# Varying a minibinder against a Bacillota acyltransferase

The surface that this binder covered was a patch of helices and loops, where charged side chains lay beside hydrophobic ones. It belonged to our target, a lysophospholipid acyltransferase family protein from Bacillota.

Target sequence: MFLKCIKVLAKGLMHLLFRFEMDDALVDKKGPFIICANHRSNWDAFAMFLASPMDTYIVGKKELSDIPIIGAFLRAIQMIPVDREGNDIAALRTMRKVLKEGHVLGIFPEGHRYDTRDLSHMKDGVAYLVQKAKVPVYCLYLESDYHFRSTFRVTLRDALPFETFVPYDSRAGRKDIMRLIYNSIYALNSGEEMSHDDSRC

Starting binder, 87 residues long: SNNRISKKKYRQIQALLRKIKQAKADGDEEGFEALIDEMLAAIADLGYNARQQIGNALFVVIDADDDDEFAAAISQFEQLAEELKEN

All structures and binding effects here were computed, so experiments might tell a different story.

At the start, the binder's second helix faced target residues I89, R93 and R96. Its third helix reached target I89, Y128, R171 and R174, and the following loop and fourth helix also met R171. Each mutant was made from the running best, and only a predicted improvement was carried forward.

## D63H

Following D63H, the binder was predicted to bind far more weakly. Binder D63, in helix 3, had formed salt bridges with target R171 and R174, and a backbone hydrogen bond to R171. With histidine, the binder could not be placed reliably. Losing a negative charge beside those arginines was the likely cause.

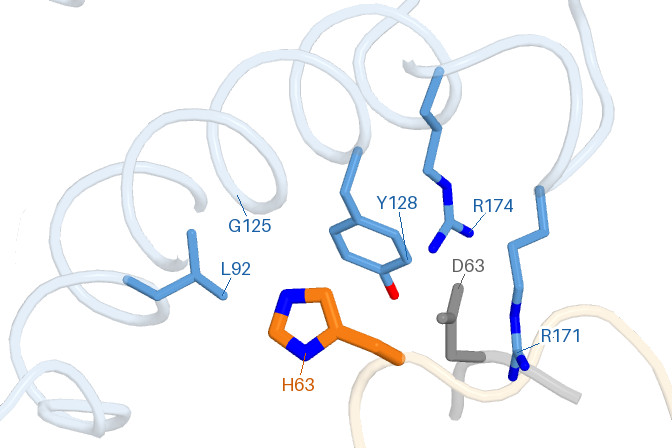
D63H, with the old side chain in gray, the new one in orange, and target residues including R171 and R174 in blue. Dashes in these pictures mark polar contacts in a single prediction; the discussion ignores those that don't recur across predictions.

## F59L

F59L in the binder was predicted to be on par with the running best. This helix 3 phenylalanine had rested against target I89 and Y128, whereas leucine reached only I89. Elsewhere, binder N56 met target N87, and binder D63 lost its salt bridge to target R171. Apparently a smaller hydrophobic residue was enough.

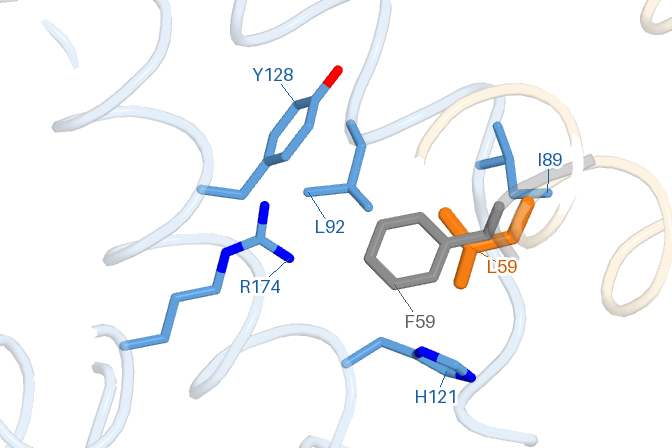
F59L beside target I89, L92 and Y128.

## D37Y

Swapping in D37Y gave a weaker predicted binder. Binder D37, in helix 2, had only grazed target R93, yet the tyrosine mutant had no dependable binding geometry. So faint a contact explained little, although removing an acid near a basic surface may have mattered.

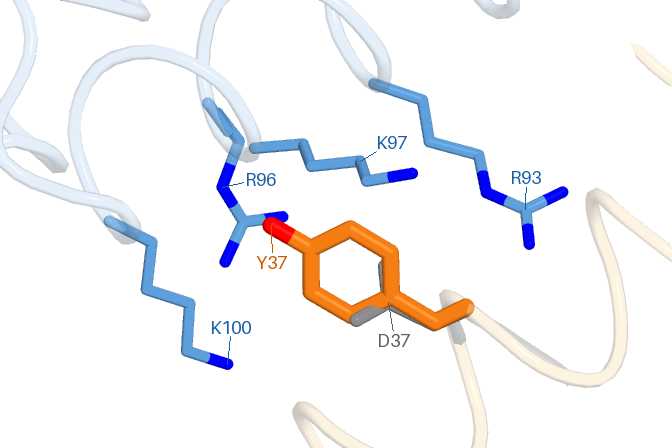
D37Y laid onto the earlier design's pose, with target R93, R96, K97 and K100.

## D37N

D37N appeared, in the predictions, to impair binding severely. Asparagine is nearly the same shape as the aspartate that had brushed target R93, but it is neutral, and the binder's placement again became uncertain. That pointed toward charge, more than size, as the issue.

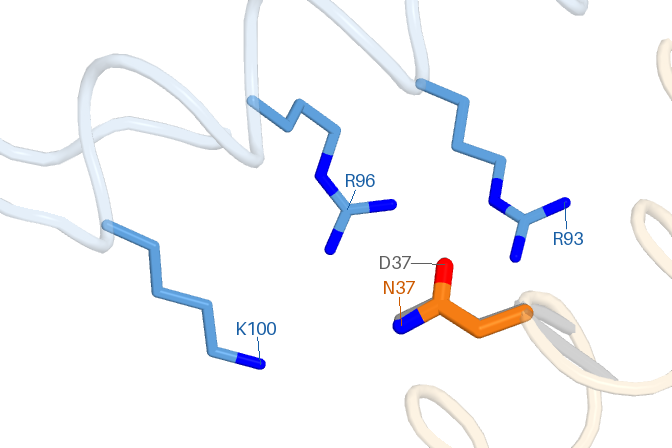
D37N superimposed on the earlier design's pose, with target R93, R96 and K100.

## D65E

When D65E was introduced, predicted binding improved greatly, and this mutant became the running best. In the binder's loop, D65 had lain against target R171, making a salt bridge to it and a hydrogen bond to its backbone. Glutamate kept the packing and the hydrogen bond but lost the salt bridge, so the contacts did not explain the gain. Perhaps the extra methylene let the loop sit more comfortably.

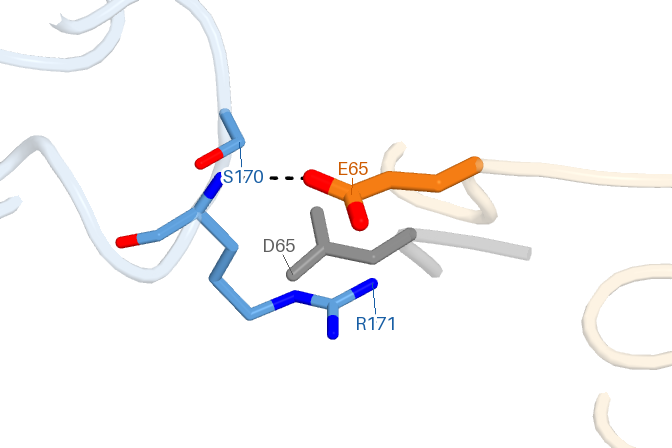
D65E next to target S170 and R171.

## D63P

Following D63P, modelled binding was much weaker. Where binder D63 had engaged target R171 and R174, proline left no trustworthy arrangement to inspect. Proline lacks the charge and also tends to disrupt helices, so both effects could have contributed.

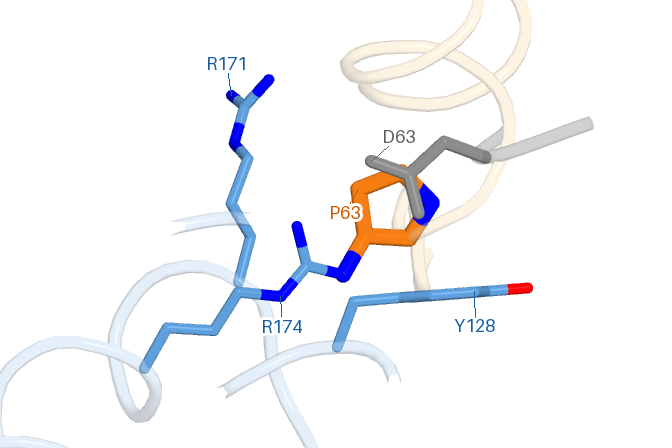
D63P with target Y128, R171 and R174.

## A73V

A73V in the binder came out level with the running best in predicted binding. Neither alanine nor valine at this helix 4 position made lasting contact with the target. Binder F59 gained a contact with target L92, without evident benefit, and the mutation was not kept.

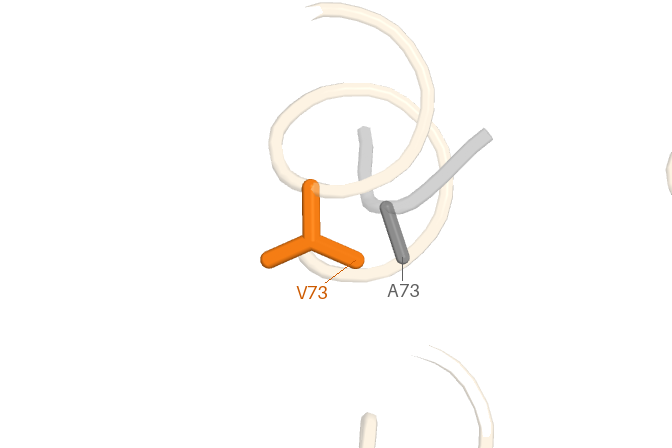
A73V, with no target residue near enough to be drawn.

## L40V

Swapping in L40V produced a stronger predicted binder, and the running best became D65E+L40V. In helix 2, leucine had leaned on target I89 and R93. Valine sat against I89 and A90 instead, while binder F59 picked up target L92. The shorter side chain may have fitted this hydrophobic spot more snugly. The L92 contact alone seemed an unlikely explanation, since it had also appeared with A73V.

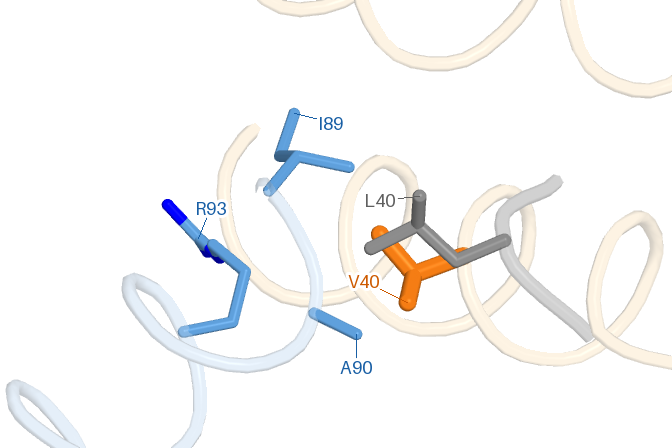
L40V beside target I89, A90 and R93.

## D63L

D63L appeared to impair computed binding sharply. Leucine lay against target Y128 and R174 and made a backbone hydrogen bond to R174, but the aspartate's salt bridges were gone. Binder F59 traded target Y128 for D88, binder E33 settled against target R96, and binder Q52 hydrogen-bonded to the backbone of target N87. These new contacts apparently could not make up for the missing charge.

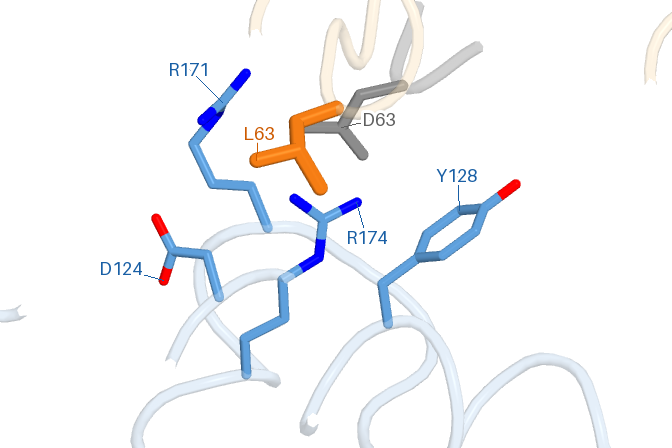
D63L among target D124, Y128, R171 and R174.

## D37Q

With D37Q introduced, binding was expected to weaken greatly. In the running best, binder D37 now formed a salt bridge with target R93. The glutamine mutant docked differently, with Q37 just brushing target L16. This suggested that the acid helped to hold helix 2 in position.

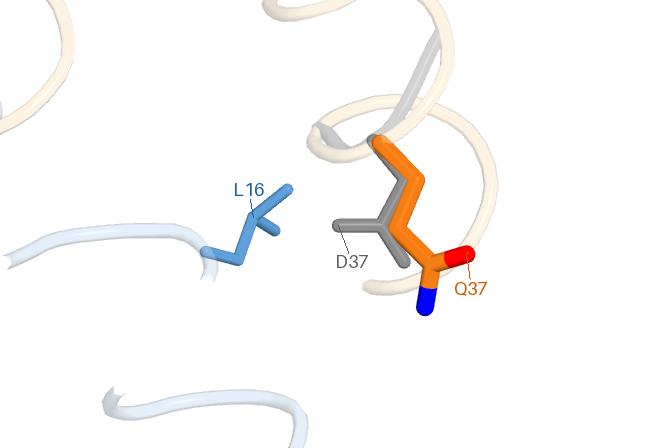
D37Q near target L16, with the old binder laid onto the new pose.

## D37H

Following D37H, the binder was predicted to hold the target far more weakly. The salt bridge to target R93 disappeared, and the binder again lay differently, with histidine against target L16. Like the other replacements here, histidine offered no negative charge, which was plausibly their shared problem.

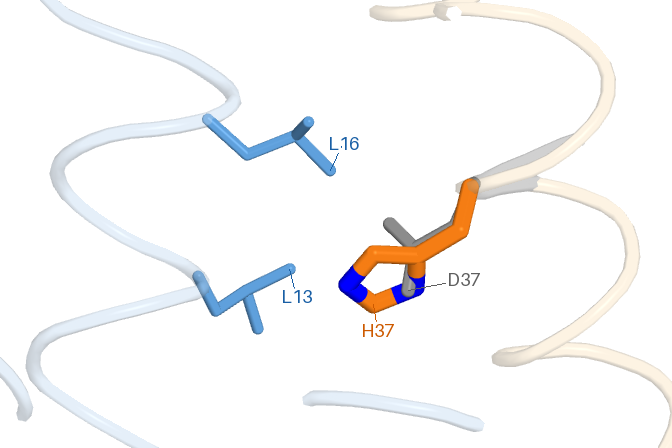
D37H near target L13 and L16, with the old binder superimposed on the new pose.

## F59Y

F59Y in the binder was expected to match the running best. Phenylalanine had touched target I89, L92 and Y128. Tyrosine retained I89 and L92, gave up Y128, and hydrogen-bonded to target R174. The polar gain may have offset the lost packing, and F59 stayed.

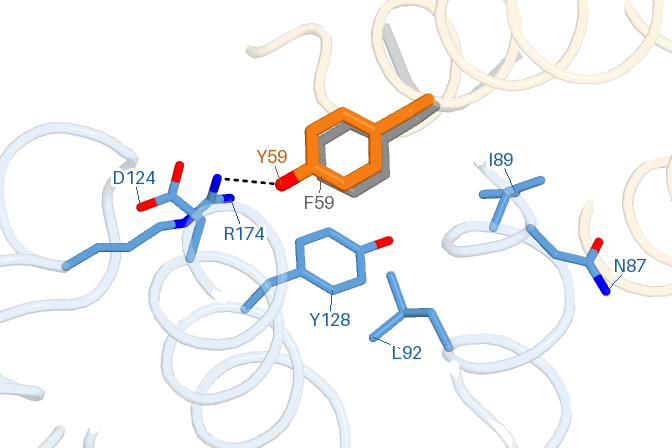
F59Y with target I89, L92, Y128 and R174.

## F59V

Swapping in F59V left predicted binding much like that of the running best. Valine kept target I89 but lost L92 and Y128, while binder Q52 gained a hydrogen bond to the backbone of target N87. Every residue tried at binder position 59 reached target I89, so that may have been the contact that mattered.

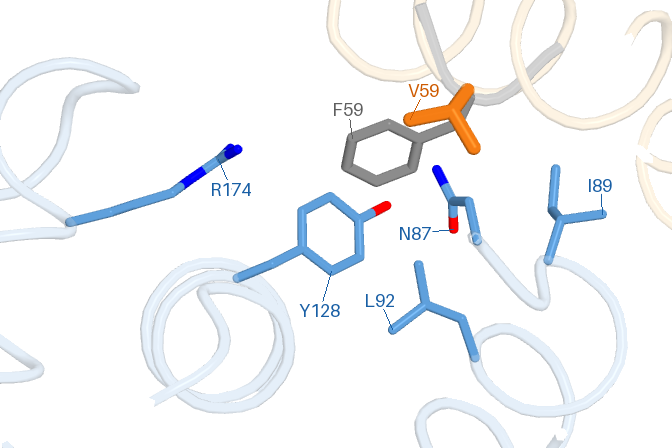
F59V with target N87, I89, L92 and Y128.

## E33Y

E33Y appeared to impair modelled binding. Binder E33, in helix 2, had made salt bridges with target R93 and R96, plus a backbone hydrogen bond to R93. Tyrosine merely rested on R93, and binder I36 lost its contact with that arginine. An aromatic ring seemed a poor substitute for charge pairing.

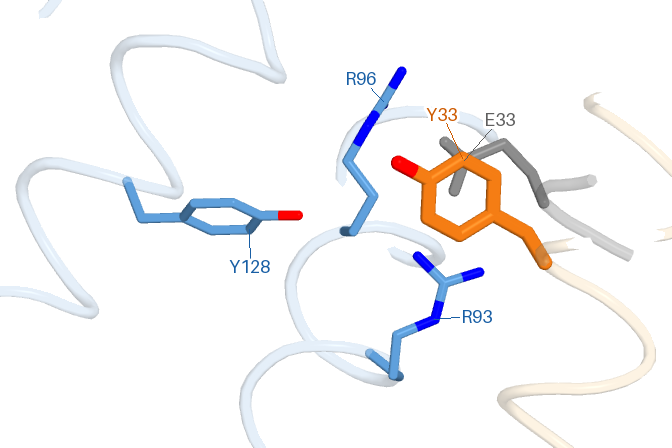
E33Y with target R93, R96 and Y128.

## L58R

When L58R was introduced, predicted binding fell steeply. Binder L58, in helix 3, had made only glancing contact with target I89, and the arginine mutant yielded no reliable complex, leaving the cause unclear. Arginine might have disturbed the binder's own packing, or been repelled by this arginine-rich surface.

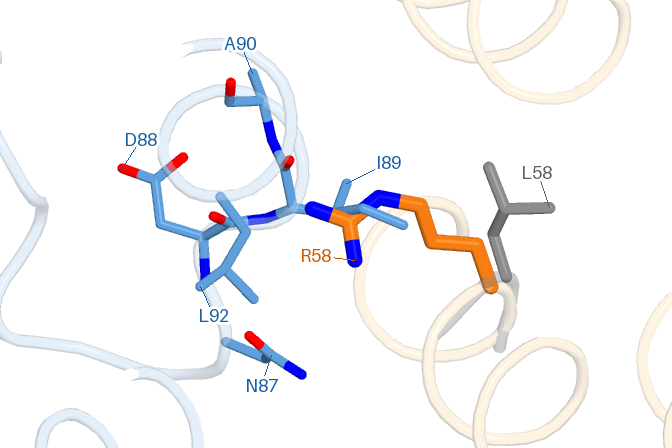
L58R laid onto the earlier design's pose, with target residues including D88, I89 and L92.

## E65Q

Following E65Q, the binder was predicted to bind about as strongly as before. Glutamine still lay along target R171 but lost the hydrogen bond to its backbone, and binder R51 came close to the like-charged target K62. Glutamine shares glutamate's length, so reach may have counted for more than charge in this loop. The running best kept E65.

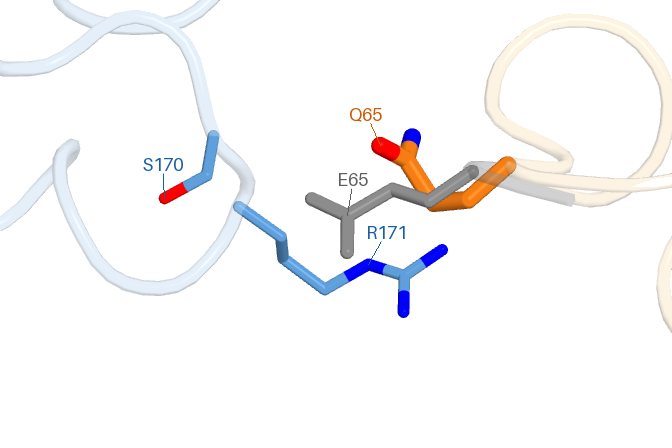
E65Q next to target S170 and R171.

## E33S

E33S made for a poorer predicted binder than the running best. Serine preserved the backbone hydrogen bond to target R93 and also bonded to it through its side chain, but the salt bridges to target R93 and R96 were lost. Both a small and a large neutral residue had now fallen short, suggesting that the charge mattered.

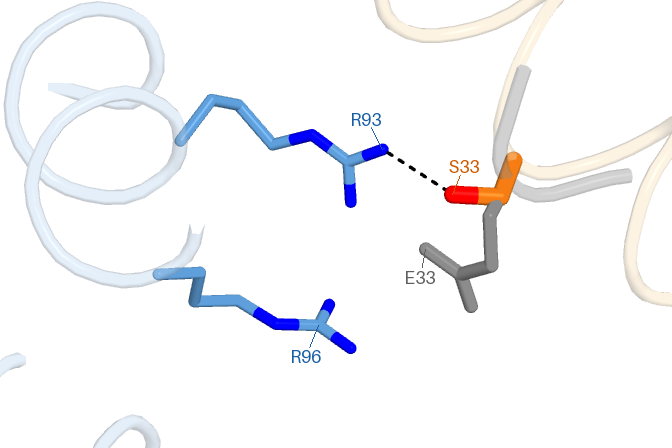
E33S beside target R93 and R96.

## D63W

Swapping in D63W gave a far weaker predicted binder. Tryptophan put a bulky, neutral ring where aspartate had paired with target R171 and R174, and no credible docking emerged. As with histidine, proline and leucine, the missing carboxylate was the simplest explanation.

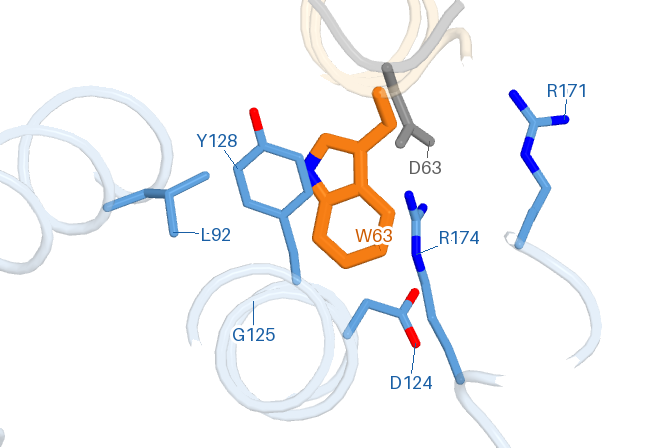
D63W among target residues including Y128, R171 and R174.

## The final design: D65E+L40V

The best design overall was D65E+L40V, predicted to bind far better than the start, with a confidently modelled interface.

Final sequence: SNNRISKKKYRQIQALLRKIKQAKADGDEEGFEALIDEMVAAIADLGYNARQQIGNALFVVIDAEDDDEFAAAISQFEQLAEELKEN

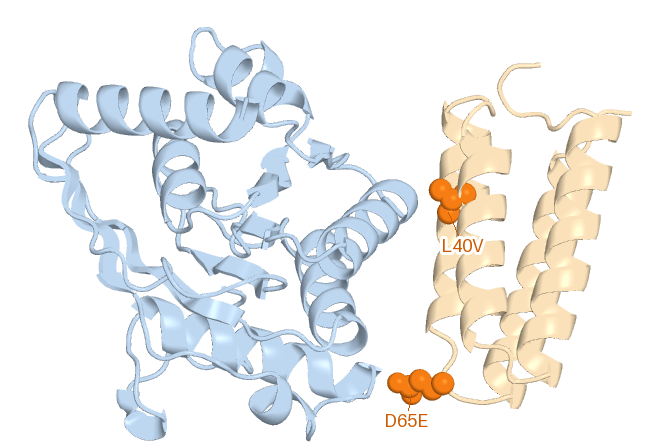
The whole final complex, with the target in pale blue, the binder in pale orange, and the side chains changed by D65E+L40V as orange spheres.

So what did this target want from a binder? Above all, the predictions favored acids facing its arginines: binder D63 against target R171 and R174, binder D37 against target R93, and binder E33 against target R93 and R96. Binder E69 also paired with target R171, and binder Y48 and Q52 hydrogen-bonded to target D83 and the backbone of target E85, respectively, although those positions were never varied.

Between the charged regions, the predictions favored hydrophobic side chains around target I89. Valine beat leucine at binder position 40, while position 59 accepted phenylalanine, tyrosine, leucine or valine. At binder position 65, glutamate was favored over the shorter aspartate, and glutamine served about as well as glutamate.

The changes to avoid, on these predictions, were putting arginine in place of binder L58 and removing the acid from binder position 33 or, especially, from 37 or 63.